# Fitting a nanobody to a Bradyrhizobium DUF6894 protein

A tryptophan, large, flat and able to donate a hydrogen bond, sits in a strand of this site on a DUF6894 family protein from an unclassified Bradyrhizobium. The binder is a nanobody. All structures and binding effects here are predicted by computation, and none is measured.

Target (possibly one domain of the protein): MARYFFHSKNGKVTLDEEGLELADIDAVREEAYFFGRETVWATPVSEFWAGESQSVWVTDGPNATGETILRLELSATSSP

Starting nanobody: EVQLVESGGGLVQAGGSLRLSCVASGISVRDSALAWYRQPPGNERDWVATIVDDIILYADSVKGRFTVSRDNAKNTLYLQMNSLEPEDTATYYCWDEFNIIWGQGTLVTVSS

Computed backbone of the complex, before any changes:
């Protein structure tokens, strides 16, 4: 068991101070997937298509301190 | 390819000041989550400061003495170090949290 911290950037940065106790990397990946799903779909359409990427990233310290364990990014590319 | 290149390290007397630079390529310093770490000789890397968008956080040991800033036009992250102490002697690293990549480091030596 270790504590992991889930942060998001989706037009605004939200840093995790509380964290979540998780058993292993598979649990971290699963939680990151669901966290990303809940934050990605909250992104306003105008910000998404303005070229703003959305990121969820997980660290082993609060407030984005420590090392990055994984990152999920959603971005779009369109022809001019 | 993402690349971070630190510079500005050197020898400085206690009480002095030094500014470190981290020039980025392959990313925008404005849009990434960036940090400074340091590794004292014979020790593990210690967190110094983090900057993401308008949020800047500092380790307690450097608060009030160190300042992080960005120059988006030069795609460069800075660490201004004031009131330096011998305990600040370390190799200083730039870290990109989003791309999980380190720079090569720049050595700072603070003499008493």
């Amino acid at each position: 068991m270790a504590r992991y911290f889930f942060h998001s950037k989706n037009g605004k940065v939200t840093l995790d101070e509380e964290g979540l106790e998780l058993a292993d990397i598979d649990a971290v990946r699963e939680e990151a997937y669901f966290f990303g799903r809940e934050t990605v779909w909250a992104t306003p359409v105008s910000e998404f298509w303005a070229g703003e990427s959305q990121s969820v990233w997980v660290t082993d310290g609060p407030n984005a301190t420590g090392e990055t364990i994984l990152r999920l990014e959603l971005s779009a590319t369109s022809s001019p | 390819e993402v690349q971070l290149v630190e510079s500005g390290g050197g020898l400085v007397q206690a009480g002095g000041s030094l500014r470190l630079s981290c020039v980025a390529s392959g990313i925008s310093v404005r849009d990434s989550a960036l940090a400074w770490y340091r590794q004292p000789p014979g020790n593990e890397r210690d967190w110094v400061a983090t900057i993401v968008d308008d949020i800047i956080l500092y380790a307690d040991s450097v608060k009030g003495r160190f300042t992080v800033s960005r120059d988006n036009a030069k795609n460069t992250l800075y660490l201004q170090m004031n009131s330096l102490e011998p305990e600040d002697t370390a190799t200083y690293y730039c870290w990109d949290e989003f791309n999980i990549i380190w720079g090569q480091g720049t050595l700072v030596t603070v003499s008493s």

Numbering runs sequentially along each chain, without an antibody scheme. Changes are always to the binder, and target residues are marked as such. Each trial modifies the reference, the best design so far.

## Trial 1

Problem: What do D31→T and A33→I in CDR1 do together with D53→T in CDR2?

Solution: Predicted affinity decreases sharply, and the complex cannot be modelled reliably. In the reference, D31 grazes target K9, A33 rests against target W57, and D53 forms a salt bridge with target K9. Losing that charge pair or crowding the tryptophan could be responsible.

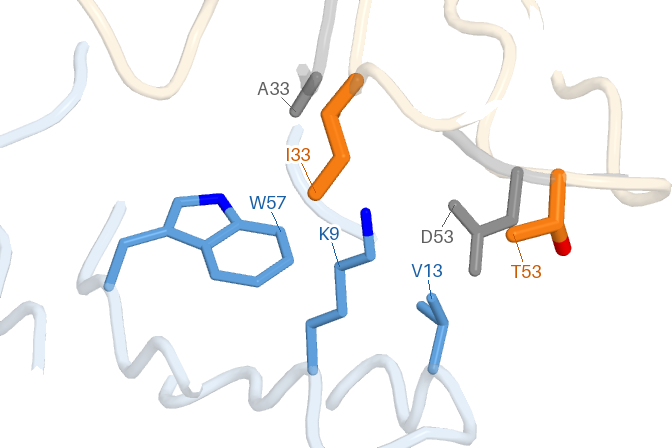
D53→T and A33→I near target K9, V13 and W57, with old side chains gray, new ones orange and target residues blue. These views use one predicted model apiece and draw its polar contacts as dashes; a bond that most other predictions lack is treated as absent in the text.

## Trial 2

Problem: How does V52→T, D53→E and F98→M fare as a combination?

Solution: It is predicted to weaken binding greatly, leaving the placement uncertain. V52 had lain against target V13 and L15, and CDR3's F98 against target K9, S55, W57 and R71. Threonine adds polarity, glutamate lengthens the salt-bridging side chain, and methionine lacks a flat ring. Any might matter.

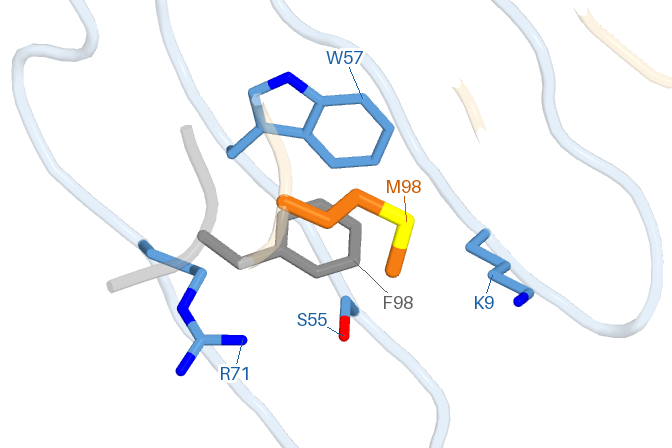
F98→M with target K9, S55, W57 and R71.

## Trial 3

Problem: What follows from D31→V, L57→F and F98→Y?

Solution: The variant is predicted to bind far more weakly, with no dependable docking. Phenylalanine enlarges binder L57, which touched target N63, while tyrosine adds a hydroxyl to the closely surrounded F98 ring. Crowding is plausible, but no change is isolated.

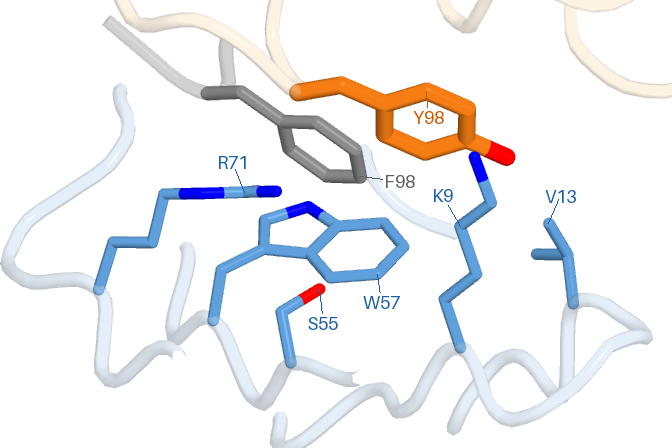
F98→Y with target K9, V13, S55, W57 and R71.

## Trial 4

Problem: What is the effect of V52→Y, D53→M and, in CDR3, W95→T?

Solution: Predicted affinity falls steeply, and no trustworthy arrangement emerges. Tyrosine needs more room beside target V13 and L15, methionine cannot pair with the charge of target K9, and threonine removes a ring that skimmed target G66 and T68. Their shares are unknown.

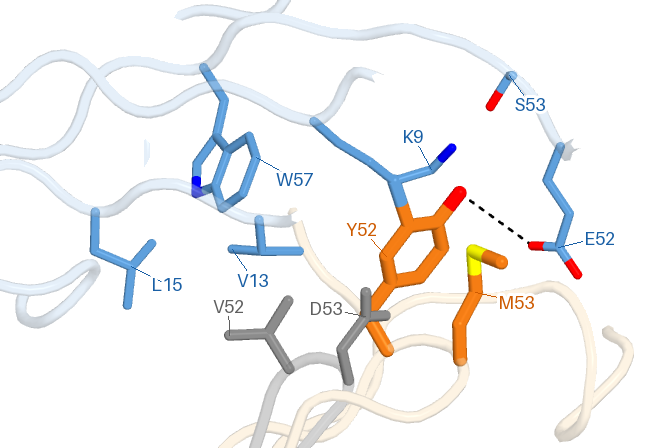
V52→Y and D53→M near target K9, V13, L15 and W57.

## Trial 5

Problem: What does D31→T do alone?

Solution: It is predicted to strengthen binding, and this variant becomes the reference. T31 still only brushes target K9 and now also target E52, while binder V52 gains contact with target W57. Removing a negative charge near a glutamate may help. Trial 1's loss therefore probably involves its other changes.

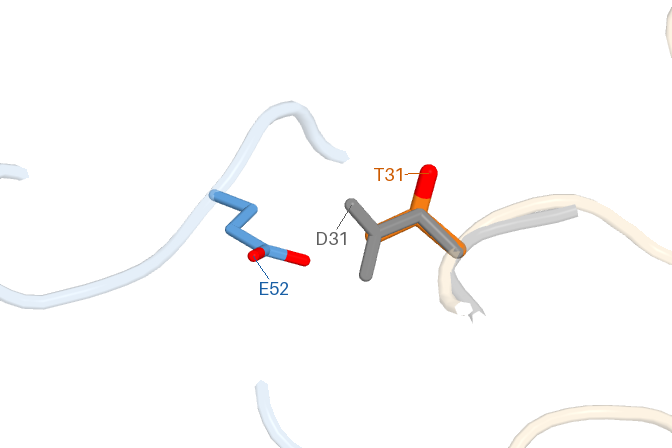
D31→T beside target E52.

## Trial 6

Problem: How does CDR2 respond to V52→K, I55→L and L57→S?

Solution: A large decrease in affinity is predicted, with the binding geometry unresolved. Lysine brings charge where V52 met hydrophobic target V13 and W57, a likely cost. Reshaping I55 beside target V13 and shortening L57 beside target N63 may contribute.

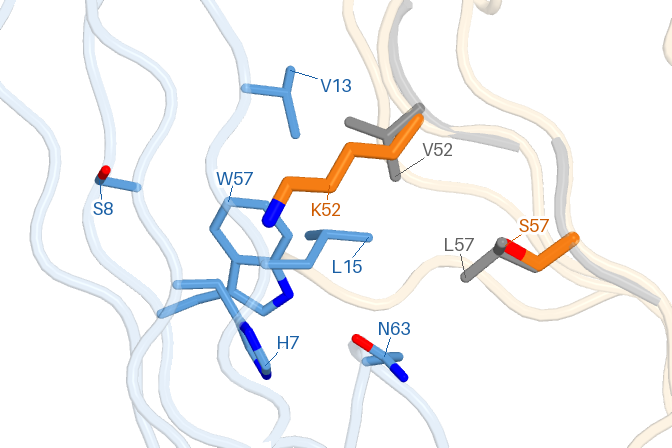
V52→K and L57→S, laid onto the reference pose, near target V13, L15, W57 and N63.

## Trial 7

Problem: What happens with W95→Y, E97→M and I100→M in CDR3?

Solution: This design is predicted to bind much more tightly, and all three changes carry forward. Where W95 made glancing contacts, Y95 lies against target E67 and hydrogen-bonds to the backbone of target T68. M97 gives up glutamate's hydrogen bond to target W57 but keeps its contact with target A64 and its backbone bond to target T68. M100 extends the reach from target T68 to target L70.

Elsewhere, binder T50 bonds to the backbone of target A64, and binder W102 meets target E67. The loop seems to fit better overall, though no single change can take the credit.

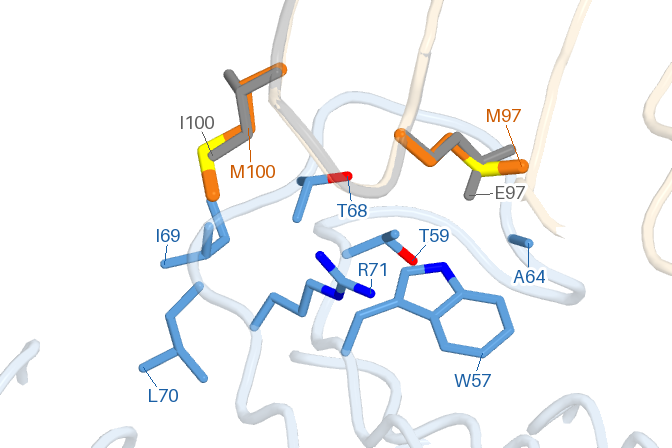
E97→M and I100→M near target W57, A64, T68 and L70.

## Trial 8

Problem: What comes of pairing I55→W with L57→K?

Solution: Predicted affinity decreases greatly despite added contacts. W55 spreads beyond target V13 to target L15 and N63, while K57 keeps touching target N63 and forms a salt bridge with target E17. The contacts do not explain the loss, although bulk or the cost of desolvating lysine might.

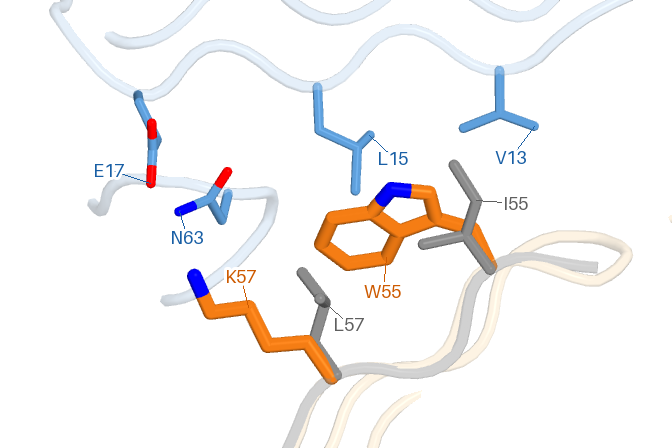
I55→W and L57→K with target V13, L15, E17 and N63.

## Trial 9

Problem: Does T31→I alter binding?

Solution: Predicted affinity is essentially unchanged, so T31 stays. A light touch on target K9 becomes a hydrogen bond from the binder's backbone, which does not directly use the isoleucine side chain. Either neutral residue appears acceptable.

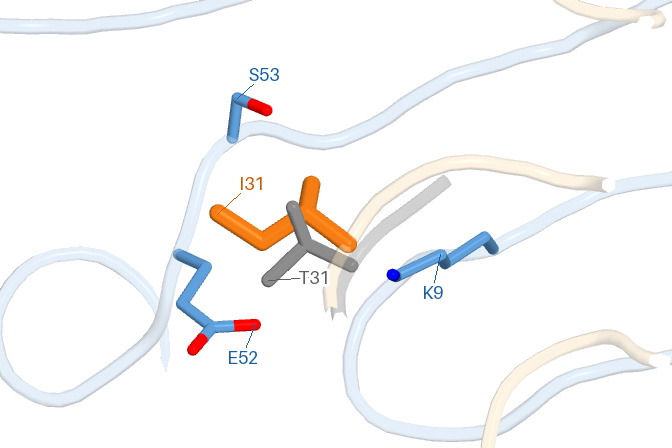
T31→I near target K9, E52 and S53.

## Trial 10

Problem: What do T50→N and I55→V do in CDR2?

Solution: The pair is predicted to strengthen binding and enters the reference. T50 bonded to the backbone of target A64 alone, whereas the longer amide of N50 bonds to the backbones of both target N63 and A64. V55 preserves contact with target V13, while binder A33 loses its packing against target W57.

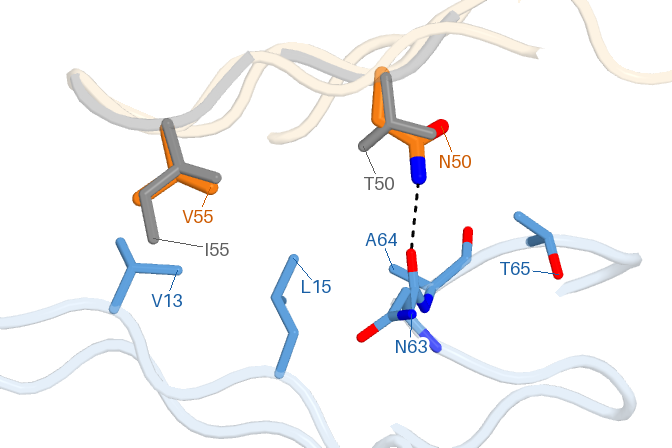
T50→N and I55→V near target V13, L15, N63 and A64.

## Trial 11

Problem: What if N50→T is made with V55 retained?

Solution: The variant is predicted to bind more weakly. Threonine merely grazes target N63 and A64, losing both hydrogen bonds, and binder A33 replaces M97 against target W57. This isolates a benefit of asparagine, probably its reach to the target backbone.

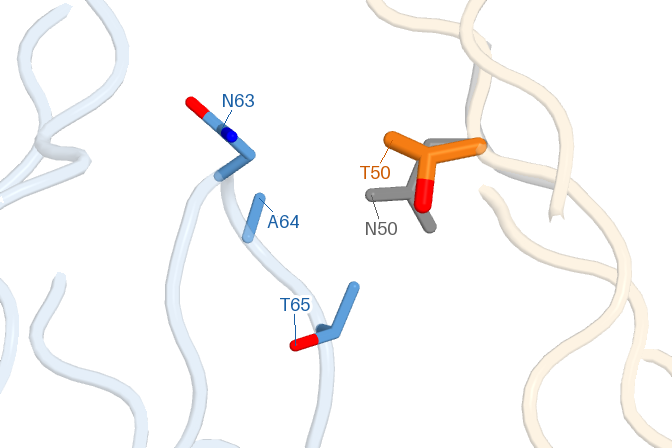
N50→T beside target N63, A64 and T65.

## Trial 12

Problem: How does M97→V fare?

Solution: It is predicted to weaken binding severely. The backbone bond to target T68 survives, but contacts with target W57 and A64 disappear. Binder W102 also leaves target E67, although Y95 gains a bond to target T68. Lost packing need not be the cause: valine branches right beside the backbone and may unsettle the loop.

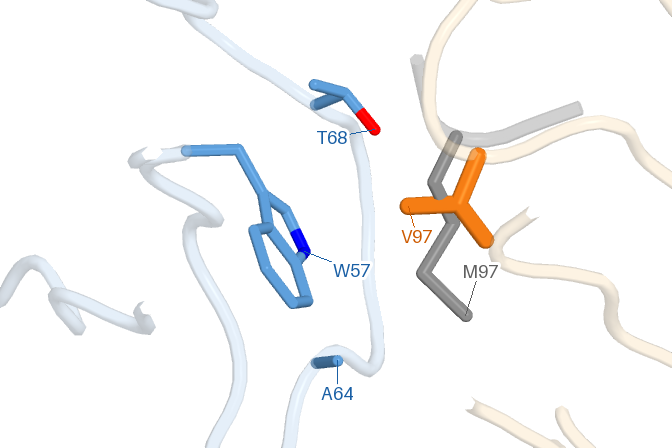
M97→V with target W57, A64 and T68.

## Trial 13

Problem: What does V55→Y do?

Solution: Predicted affinity decreases. Both side chains lie against target V13, so the contacts offer no clear explanation. Together with the tryptophan in trial 8, this suggests that large rings suit the position poorly.

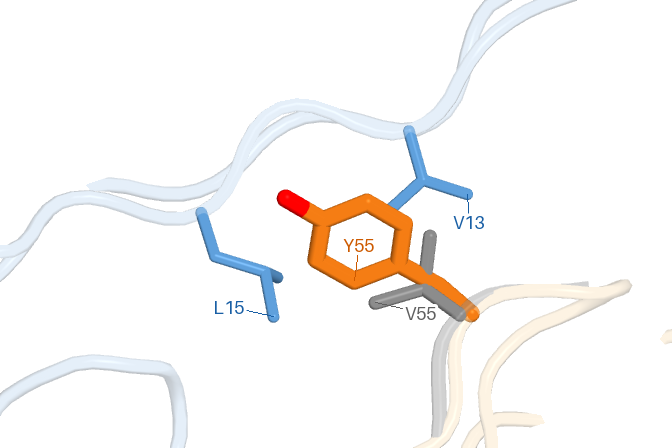
V55→Y near target V13 and L15.

## Trial 14

Problem: What results from T31→I, A33→V and D53→R?

Solution: Much weaker binding is predicted, and the nanobody has no convincing placement. T31→I was neutral alone, which points toward the others. Arginine puts positive charge where D53 paired with target K9, and valine adds bulk near target W57.

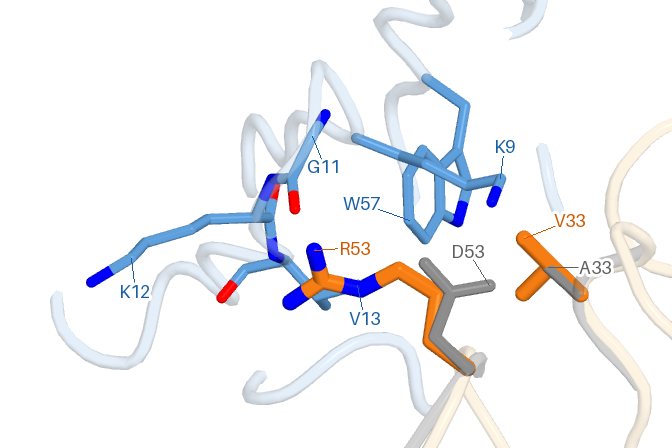
D53→R and A33→V, laid onto the reference pose, near target K9, V13 and W57.

## Trial 15

Problem: How do N50→T and M97→T perform together?

Solution: Predicted affinity drops heavily. T50 again forfeits the bonds to target N63 and A64. T97 retains target W57 and the backbone bond to target T68, but loses target A64. The drop exceeds that of N50→T alone, hinting that threonine, branched like valine, fits poorly at 97.

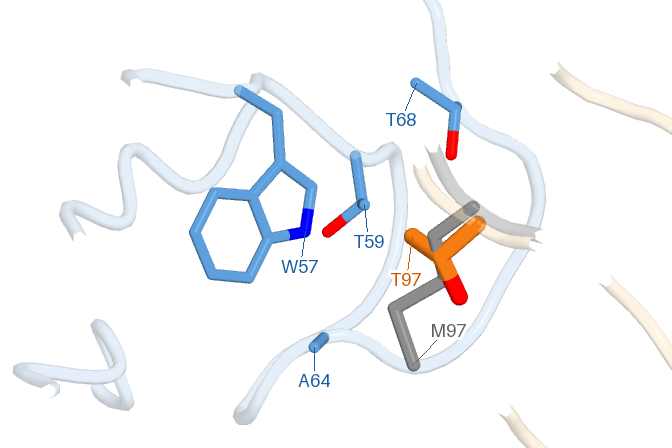
M97→T with target W57, T59, A64 and T68.

## Trial 16

Problem: What is the outcome of N50→Y, L57→V and Y95→L?

Solution: The variant is predicted to bind far more weakly, without a credible docked structure. It removes the amide that bonded to target N63 and A64, shortens another contact with target N63, and discards the tyrosine bonded to target T68. These effects cannot be separated.

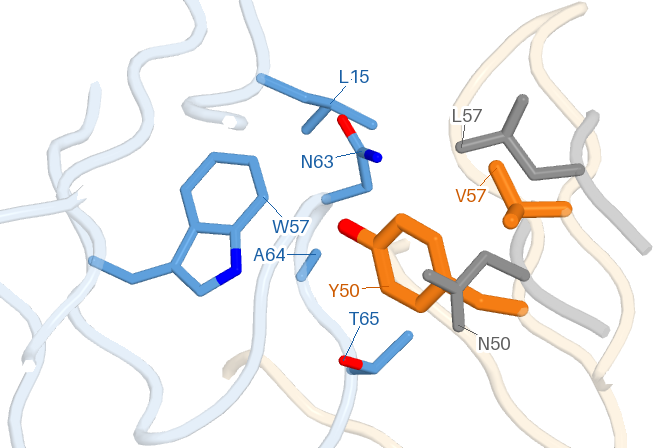
N50→Y and L57→V near target L15, W57, N63 and A64.

## Trial 17

Problem: What happens when T31→R accompanies L57→T?

Solution: The combination is predicted to weaken binding. R31 forms a salt bridge with target E52, and binder M100 gains target I69, but T57 loses leucine's hold on target N63. A salt bridge at the edge may be too little compensation, though neither change is tested alone.

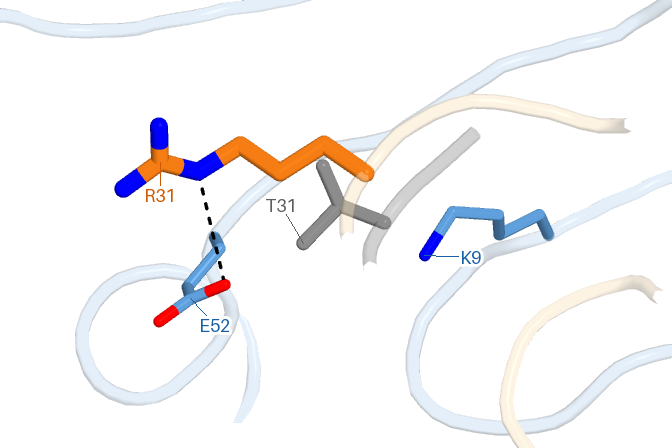
T31→R with target K9 and E52.

## Trial 18

Problem: What does M97→A do?

Solution: Predicted affinity stays about level, and M97 is retained. Alanine keeps the backbone bond to target T68 but loses target W57 and A64, while binder A33 settles against target W57. Methionine's packing thus seems dispensable, making branching the likelier trouble with valine and threonine.

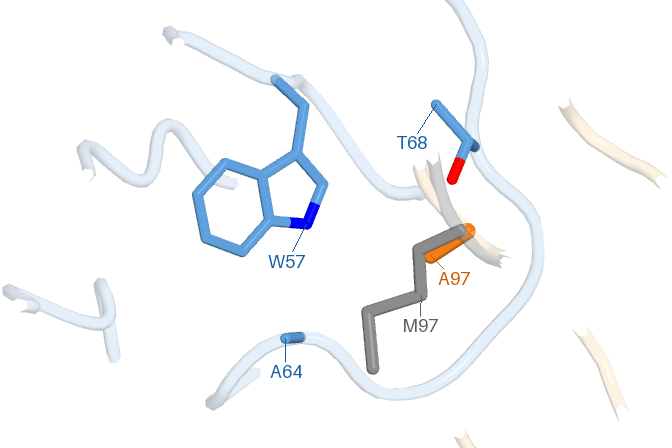
M97→A with target W57, A64 and T68.

## Trial 19

Problem: How does M100→E affect binding?

Solution: It is predicted to weaken binding greatly. Glutamate still touches target T68 but loses target L70, a hydrophobic partner ill suited to a charge. Binder Y95 loses its bond to the backbone of target T68, and W102 leaves target E67, suggesting wider disruption. Binder V55 gains target L15, apparently to little avail.

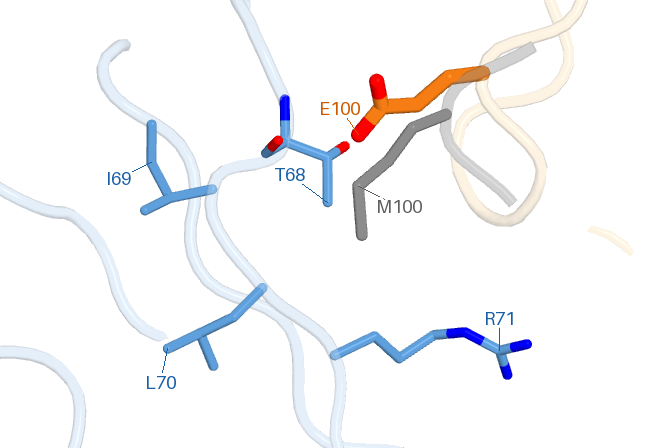
M100→E near target T68, I69, L70 and R71.

## The resulting design

The overall best comes from trial 10 and carries D31→T, T50→N, I55→V, W95→Y, E97→M and I100→M. It is predicted to bind much more tightly than the start, with a confidently modelled interface.

Final nanobody: EVQLVESGGGLVQAGGSLRLSCVASGISVRTSALAWYRQPPGNERDWVANIVDDVILYADSVKGRFTVSRDNAKNTLYLQMNSLEPEDTATYYCYDMFNMIWGQGTLVTVSS

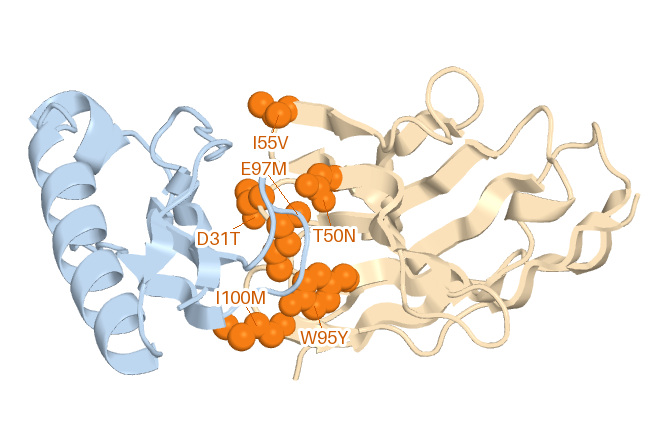
The final complex, with the target pale blue, the binder pale orange and side chains that differ from the start as orange spheres.

## What this target wants

Along the target stretch from N63 to L70, the predictions favor backbone hydrogen bonds supported by close packing. Binder N50 supplies an amide, Y95 a ring able to hydrogen-bond, and M100 a flexible hydrophobic chain. Position 97 bonds through its backbone and accepts methionine or alanine. Framework Y37, W47 and W102, never varied, meet target G66, T65 and E67 respectively.

Around target K9, V13 and W57, the predictions favor compact hydrophobic residues at binder 52 and 55, aspartate at 53 and phenylalanine at 98. They also favor keeping A33 and L57, with neutral threonine or isoleucine at 31. The evidence for 33, 52, 53, 57, 95 and 98 comes only from combined changes.

The predictions argue against valine or threonine at binder 97, large rings at 55, negative charge at 100 and loss of the charge pair with target K9. Extra contacts or salt bridges do not by themselves ensure higher predicted affinity.